Editing a minibinder against a Kordia carboxypeptidase family protein

The target is a carboxypeptidase family protein from Kordia.

Target sequence: MNTSALYCSVTDTLGEPLPGVTLMLQNKSKSDSMPITHVTNAKGKSTFADLMPSEYEITVSMVGFQTIKRILTISVNRDLYESFVMQTAPVRE

Starting binder sequence: MEEIIKKAEEFLKKNKGKSIGPKVELKSYEEVKDFLDKSEHPKDLKEFLEEYSGPNVIVRAVKRKRSVIIYAIERINGKYYLQVLGYFKL

A model of the two together, with the target as the first chain:
Amino acid sequence: MNTSALYCSVTDTLGEPLPGVTLMLQNKSKSDSMPITHVTNAKGKSTFADLMPSEYEITVSMVGFQTIKRILTISVNRDLYESFVMQTAPVRE
Amino acid sequence: MEEIIKKAEEFLKKNKGKSIGPKVELKSYEEVKDFLDKSEHPKDLKEFLEEYSGPNVIVRAVKRKRSVIIYAIERINGKYYLQVLGYFKL
Repeated sequence: MNTSALYCSVTDTLGEPLPGVTLMLQNKSKSDSMPITHVTNAKGKSTFADLMPSEYEITVSMVGFQTIKRILTISVNRDLYESFVMQTAPVRE
Repeated sequence: MEEIIKKAEEFLKKNKGKSIGPKVELKSYEEVKDFLDKSEHPKDLKEFLEEYSGPNVIVRAVKRKRSVIIYAIERINGKYYLQVLGYFKL
């Protein structure tokens, strides 16, 4: 297979896993491609399988937290592991 | 434990009828089961959240060591969508 996997893990600043985080992966080399959207599971993890080698931008978002954007490079036959630590946004009203 | 329910009620009432986060499709049966089975919390919190559930939407919470995440699982045309409704610290 000429594809690779991206393994994502998301926690808050206390190190607790964050379930329900939206992970949106956009292939930067194919401007017309639809983004791939996943959510983290109960353990704060998600896997994007069968990714073609390319440059991607991942957007990590959840209500009440500051959004994270990161550029990732996926290579042939090289799985990537990425960890995200989310900071809360001001939520008091 | 009653404080968890009070915080959940305050959050849900404040945001009633509003879309808080995006609805994201759960594309696998395992993902759907994970969120349904991981709604482990005190029975009174689960019973309270049933008041916000309906025929096509189930509201659940996951209690972590120092926080609670409230989410909805909505069925639309045979597909399931997750929407995080809130996060608060204990």

Every structure and binding outcome here comes from computation rather than measurement.

Trial 1. Q: Do the binder loop edits K27→H and R64→H leave predicted binding unchanged? A: No, it drops sharply. In the starting design, binder K27 only grazes target T37, but R64 forms salt bridges with target D12 and E16, hydrogen bonds to the backbone of E16 and P17, and rests against E16 and L18. The variant cannot be placed reliably on the target. Histidine, shorter and mostly neutral, probably cannot do arginine's job, though the paired edits leave the blame unsettled. The starting design remains the incumbent, the best so far.

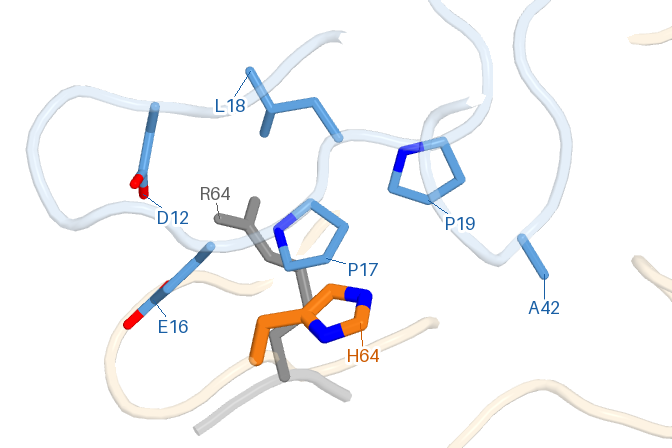
Binder edit R64→H with target D12, E16, P17, L18, P19 and A42, showing the old side chain in gray, the new one in orange and target residues in blue. Here and below, any dashes link polar atoms that lie close in one sampled model; the text follows the consensus of the predictions, so the two can differ.

Trial 2. Q: Would the L85→I variant, edited in the binder's third strand, be expected to bind less well than the incumbent? A: Yes, weaker binding is predicted. Binder L85 just brushes target V63, and with isoleucine the binding arrangement becomes uncertain. Isoleucine branches closer to the backbone and might fit the binder's fold differently, but so faint a contact does not explain the loss. L85 stays.

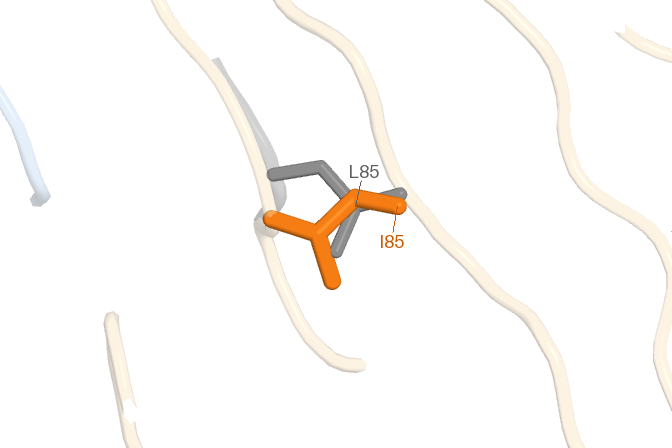
Binder edit L85→I, with no target residue near enough to be drawn.

Trial 3. Q: Is modelled binding worse or better with V62→G, in the binder's first strand? A: Worse. Binder V62 lies against target P19, whereas the glycine variant has no dependable placement. Removing the side chain probably leaves the nonpolar proline ring without its partner, and glycine may also loosen the strand. The incumbent stands.

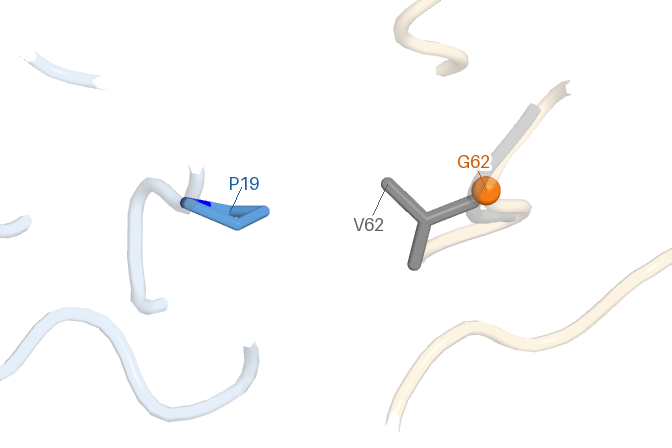
Binder edit V62→G beside target P19, with the variant laid onto the earlier design's pose.

Trial 4. Q: Is the variant with F35→Y in the binder's second helix and K65→F in a loop predicted to bind more strongly? A: No, it appears to bind more weakly. Binder F35 sits against target G20 and N41, and binder K65 against target E16. The variant's position is too uncertain to read new contacts. One edit adds a hydroxyl to a packed ring and the other removes a positive charge beside an acid, so either could be responsible. Neither is kept.

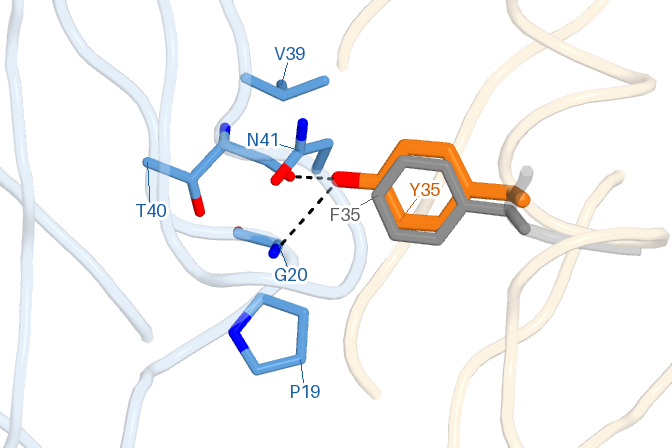
Binder edit F35→Y among target P19, G20, V39, T40 and N41.

Trial 5. Q: Is the S19→N variant, edited in a binder loop, expected to be worse at binding than the incumbent? A: No, it is predicted to be better. Binder S19 has no consistent target contact, while asparagine, also polar but longer, just reaches target V63. Elsewhere, binder R64 loses its packing against target L18. These small shifts do not clearly explain the gain. The N19 variant becomes the incumbent.

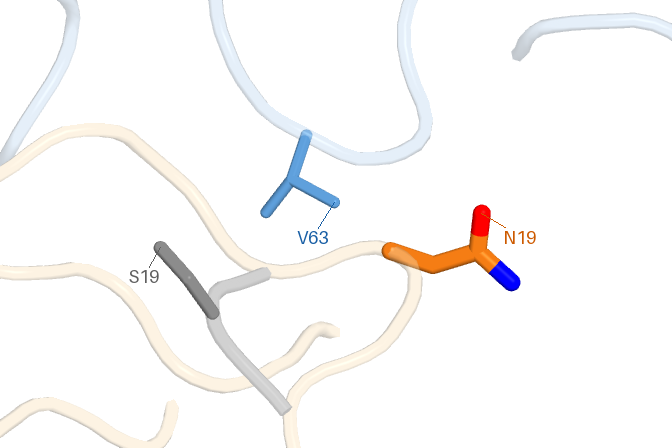
Binder edit S19→N near target V63, with the old binder laid onto the new pose.

Trial 6. Q: Does V62→F, in the binder's first strand, leave computed binding unchanged? A: No, it goes up. In the incumbent, binder V62 only skims target P19, whereas phenylalanine settles against both P19 and A42. Binder F35 gives up packing against P19. Aromatic rings pair well with proline, and the larger side chain probably covers this nonpolar patch more fully. F62 joins N19 in the new incumbent.

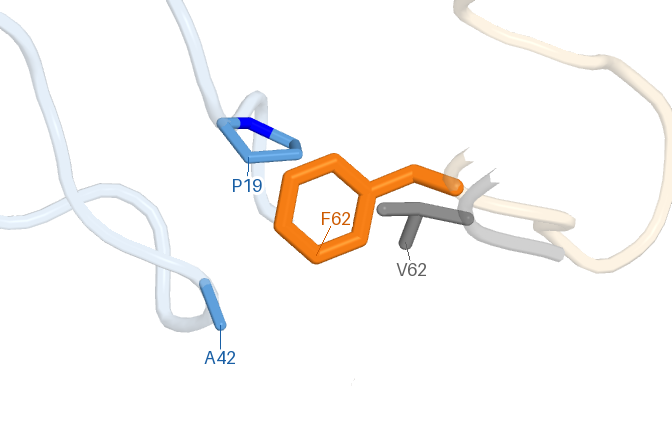
Binder edit V62→F beside target P19 and A42.

Trial 7. Q: Would the V84→S variant, edited in the binder's third strand, be expected to bind less well than the incumbent? A: Yes, weaker binding is predicted. Binder V84 nestles against target G20 and V63. Serine makes only glancing contact with G20, M62 and V63, and binder L82 stops packing against target V39. A small, polar side chain seems poorly suited to this greasy surface. V84 stays.

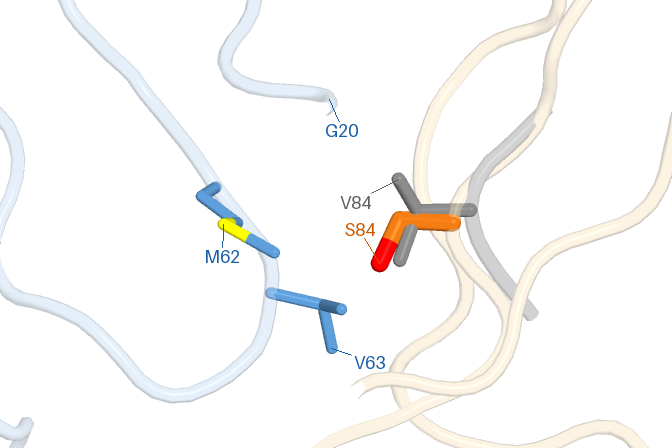
Binder edit V84→S with target G20, M62 and V63.

Trial 8. Q: Is predicted binding worse or better with F35→Y in the binder's second helix and Y87→D in its third strand? A: Worse. Where binder F35 rests on target G20 and N41, tyrosine rests on P19, T40 and N41 and hydrogen bonds to the backbone of G20 and T40. Binder K65 also gains a backbone hydrogen bond to target E16. However, binder Y87 leans on target F65, whereas aspartate merely grazes target V63. Losing that aromatic pairing may outweigh the new hydrogen bonds, but neither edit is tested alone. Both are dropped.

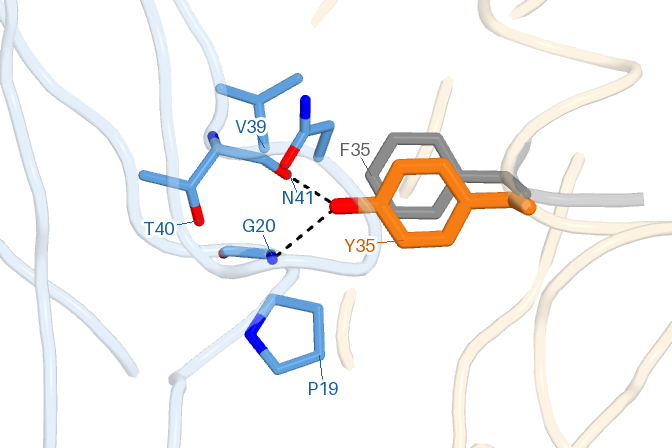
Binder edit F35→Y with target P19, G20, V39, T40 and N41 around it.

Trial 9. Q: Is the F62→E variant, edited in the binder's first strand, predicted to bind more strongly? A: No, it appears to bind far more weakly. Binder F62 covers target P19 and A42, while glutamate hardly reaches P19. Binder V24 also loses its packing against target T37 and H38, and binder D34 its hydrogen bond to the A42 backbone. New contacts, from binder F35 to target P19 and from binder Y87 to target D12 and L18, do not compensate. Putting a charge where a ring covered nonpolar surface is probably costly. F62 stays.

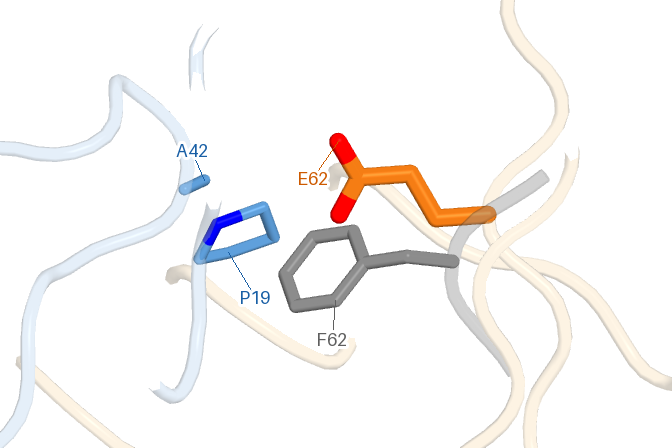
Binder edit F62→E beside target P19 and A42.

Trial 10. Q: Is the variant with F11→Y in the binder's first helix and L82→F in its third strand predicted to be worse at binding than the incumbent? A: No, it is computed to be better. Binder F11 has no lasting target contact, and tyrosine lightly touches target V63. Binder L82 lies against target V39, and phenylalanine extends that contact to G20, which binder F35 relinquishes. Glycine has no side chain, so a flat ring can approach its backbone closely. That may explain the gain, although Y11 could contribute. Both edits enter the incumbent.

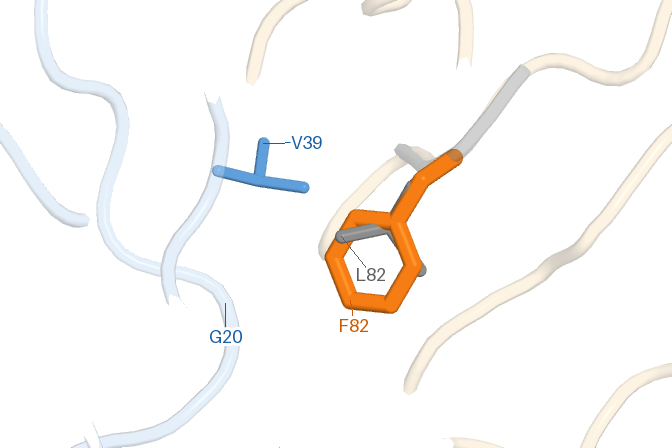
Binder edit L82→F with target G20 and V39.

Trial 11. Q: Does K38→N, in the binder's second helix, leave predicted binding unchanged? A: Yes, essentially unchanged. Both lysine and asparagine rest against target A42. Alanine offers a methyl group and no charge, so this contact seems to need neither lysine's length nor its positive tip. The incumbent keeps K38.

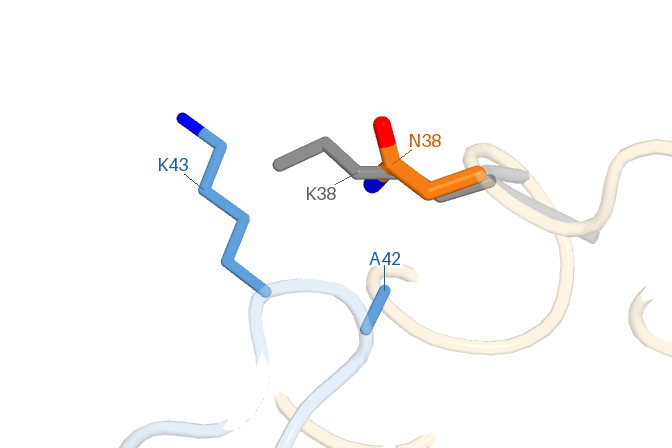
Binder edit K38→N near target A42 and K43.

Trial 12. Q: Would the D44→N variant, edited in the binder's third helix, be expected to bind less well than the incumbent? A: No, comparable binding is predicted. Neither side chain keeps up any contact with the target. Exchanging an acid for an amide of similar size presumably matters little away from the interface. D44 stays.

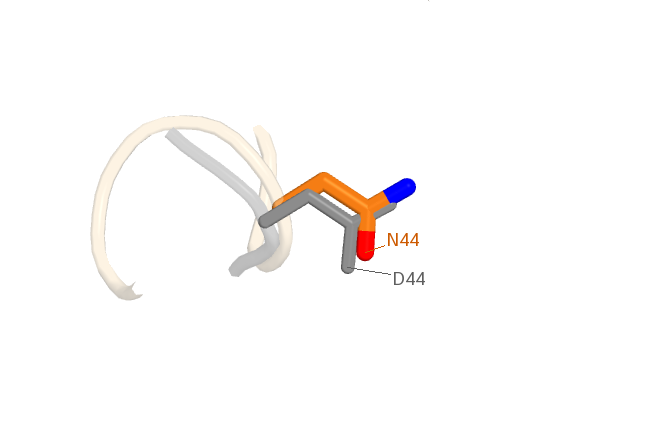
Binder edit D44→N, with no target residue close enough to appear.

Trial 13. Q: Is modelled binding worse or better with K65→L in a binder loop and I69→V in the second strand? A: Much worse. Binder K65 lies along target E16, and binder I69 fits against target P19 and M62. No trustworthy arrangement emerges for the variant. Leucine removes a charge beside an acid, and valine shortens a hydrophobic contact by a carbon. Both variants that replace K65 fare poorly, but each carries another edit, so the lysine's importance is unproven. The incumbent stands.

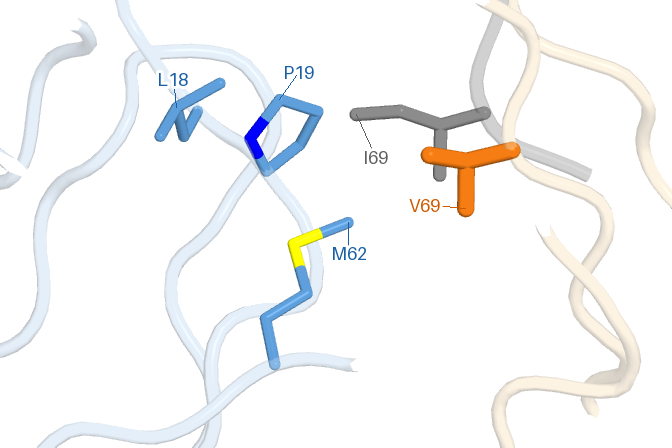
Binder edit I69→V with target L18, P19 and M62.

Trial 14. Q: Is the F62→A variant, edited in the binder's first strand, predicted to bind more strongly? A: No, it appears to bind much more weakly. The ring's packing against target P19 and A42 shrinks to a faint touch on P19, and binder V24 no longer rests against target H38. Alanine adds no charge, so losing the ring appears damaging in itself. Together with glycine, valine and glutamate, it points to a need for nonpolar bulk here. F62 stays.

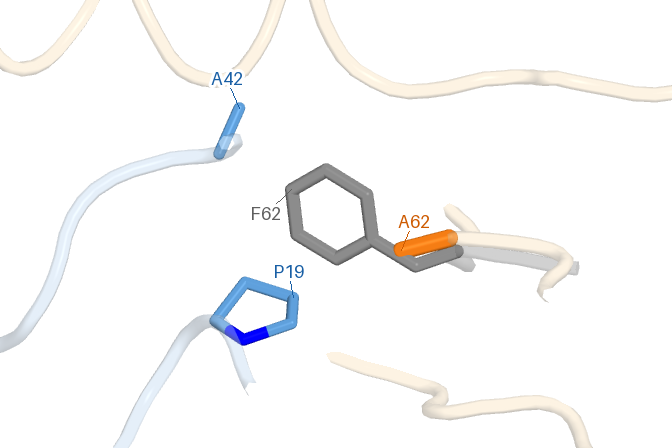
Binder edit F62→A beside target P19 and A42.

Trial 15. Q: Is the L26→H variant, edited in a binder loop, expected to be worse at binding than the incumbent? A: Yes, it is predicted to be far worse. Binder L26 only brushes target V39, and histidine makes no persistent target contact. So small a change in contacts cannot explain so large a loss. Perhaps leucine holds the loop in shape in a way that the more polar histidine cannot. L26 stays.

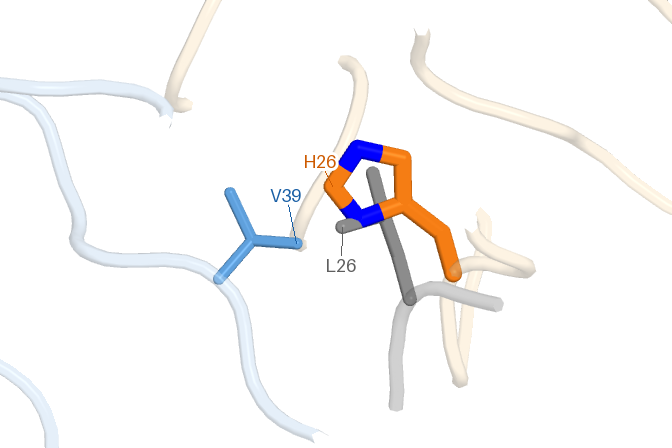
Binder edit L26→H near target V39.

Trial 16. Q: Does the binder loop edit N19→F leave computed binding unchanged? A: No, it goes down. Binder N19 scarcely meets target V63, whereas phenylalanine presses against V63 and G64. Meanwhile, binder V84 loses its packing against target G20. The bulky ring may make its own contacts at the expense of the fit nearby. N19 stays.

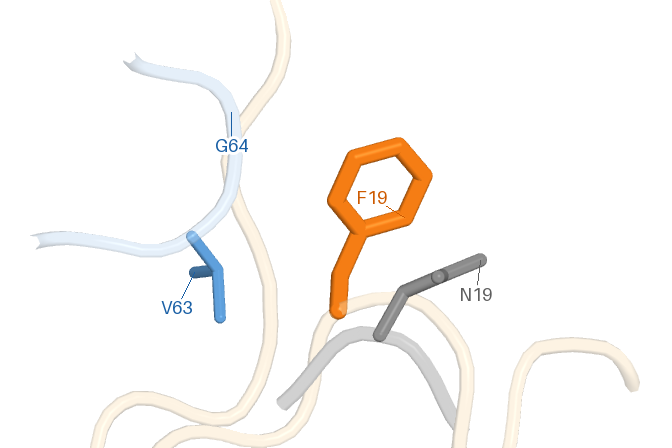
Binder edit N19→F with target V63 and G64.

Trial 17. Q: Would the variant with the binder loop edits N19→A and R64→F be expected to bind less well than the incumbent? A: Yes, much weaker binding is predicted. Alanine gives up the light touch of binder N19 on target V63. Binder R64 has salt bridges to target D12 and E16, hydrogen bonds to the E16 and P17 backbone, and packing against E16 and L18; phenylalanine simply rests on target P19. Binder D34 also loses its hydrogen bond to target A42, and binder V84 its packing against target G20. The lost arginine network is a likely cause, though the edits are not separated. Neither is kept.

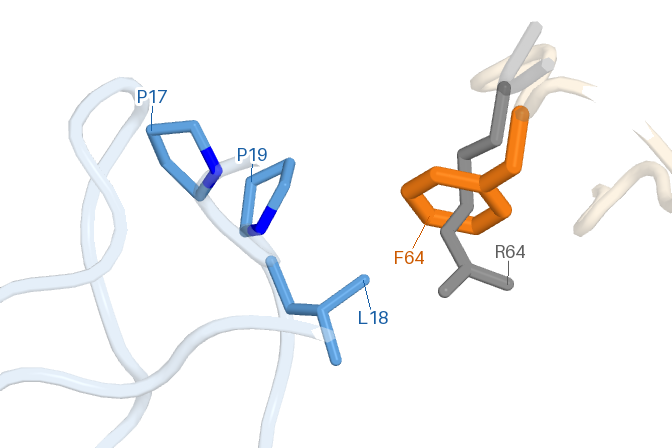
Binder edit R64→F near target P17, L18 and P19, with the old binder laid onto the new pose.

Trial 18. Q: Is predicted binding worse or better with V84→A, in the binder's third strand? A: Worse. Binder V84 fits against target G20, M62 and V63, while alanine retains only M62. Since nonpolar alanine falls short just as polar serine does, valine's branched bulk probably matters for filling this spot. V84 stays.

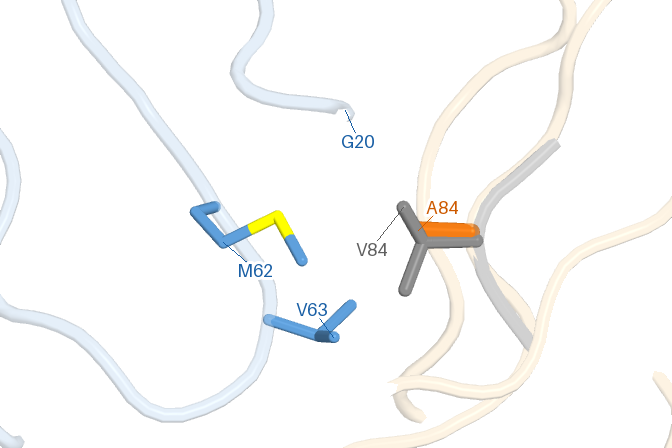
Binder edit V84→A with target G20, M62 and V63.

Trial 19. Q: Is the R66→E variant, edited in a binder loop, predicted to bind more strongly? A: No, it appears comparable. In the incumbent, binder R66 only skims target L14 and E16, and glutamate keeps a slight touch on L14. Reversing a charge near an acid might seem risky, but this side chain is probably too loosely engaged for it to matter. R66 stays.

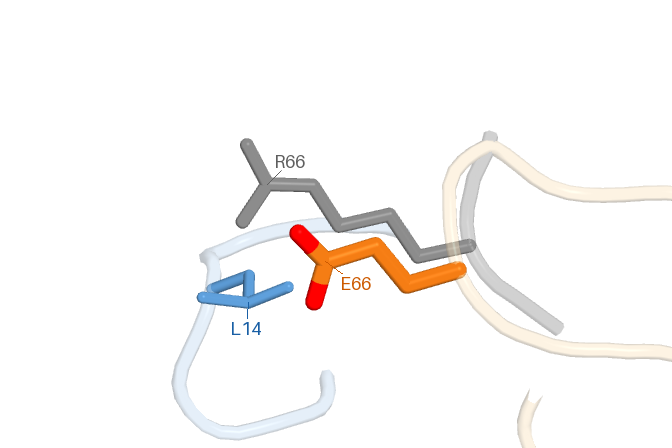
Binder edit R66→E near target L14.

The best design overall is the incumbent from trial 10, carrying F11→Y, S19→N, V62→F and L82→F. It is predicted to bind far better than the starting design, and its interface is modelled with confidence.

Final binder sequence: MEEIIKKAEEYLKKNKGKNIGPKVELKSYEEVKDFLDKSEHPKDLKEFLEEYSGPNVIVRAFKRKRSVIIYAIERINGKYYFQVLGYFKL

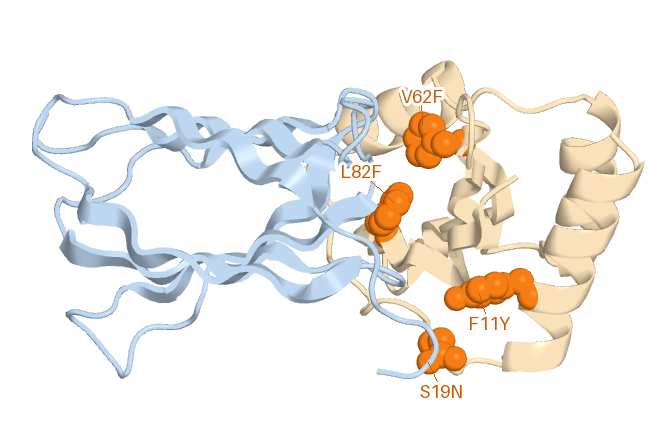
The whole final complex, with the target in pale blue, the binder in pale orange and the side chains that differ from the start as orange spheres.

What does this target want from a binder? The predictions favor well-fitted nonpolar cover over target P19, G20, V39, A42, M62 and V63. The clearest preferences on the binder are a large aromatic side chain at 62 and valine over smaller residues at 84. Binder V24, F35, I69 and F82 complete that surface, and Y87 meets target F65, although F82 is favored only in company with Y11. At the polar edge, the favored designs keep binder R64 against target D12 and E16, K65 beside it, and D34 bonded to the backbone of target A42, though none of these is edited alone. The predictions also favor asparagine at binder position 19 and leucine at 26, for reasons the contacts leave unclear.

The predictions disfavor small or acidic residues at binder position 62, shrinking 84, phenylalanine at 19, histidine at 26, isoleucine at 85, and the paired edits that replace R64, K65 or Y87. The edits tried at 38, 44 and 66 make little computed difference. Added contacts alone are no assurance of better predicted binding, so each is best weighed against what the rest of the interface loses.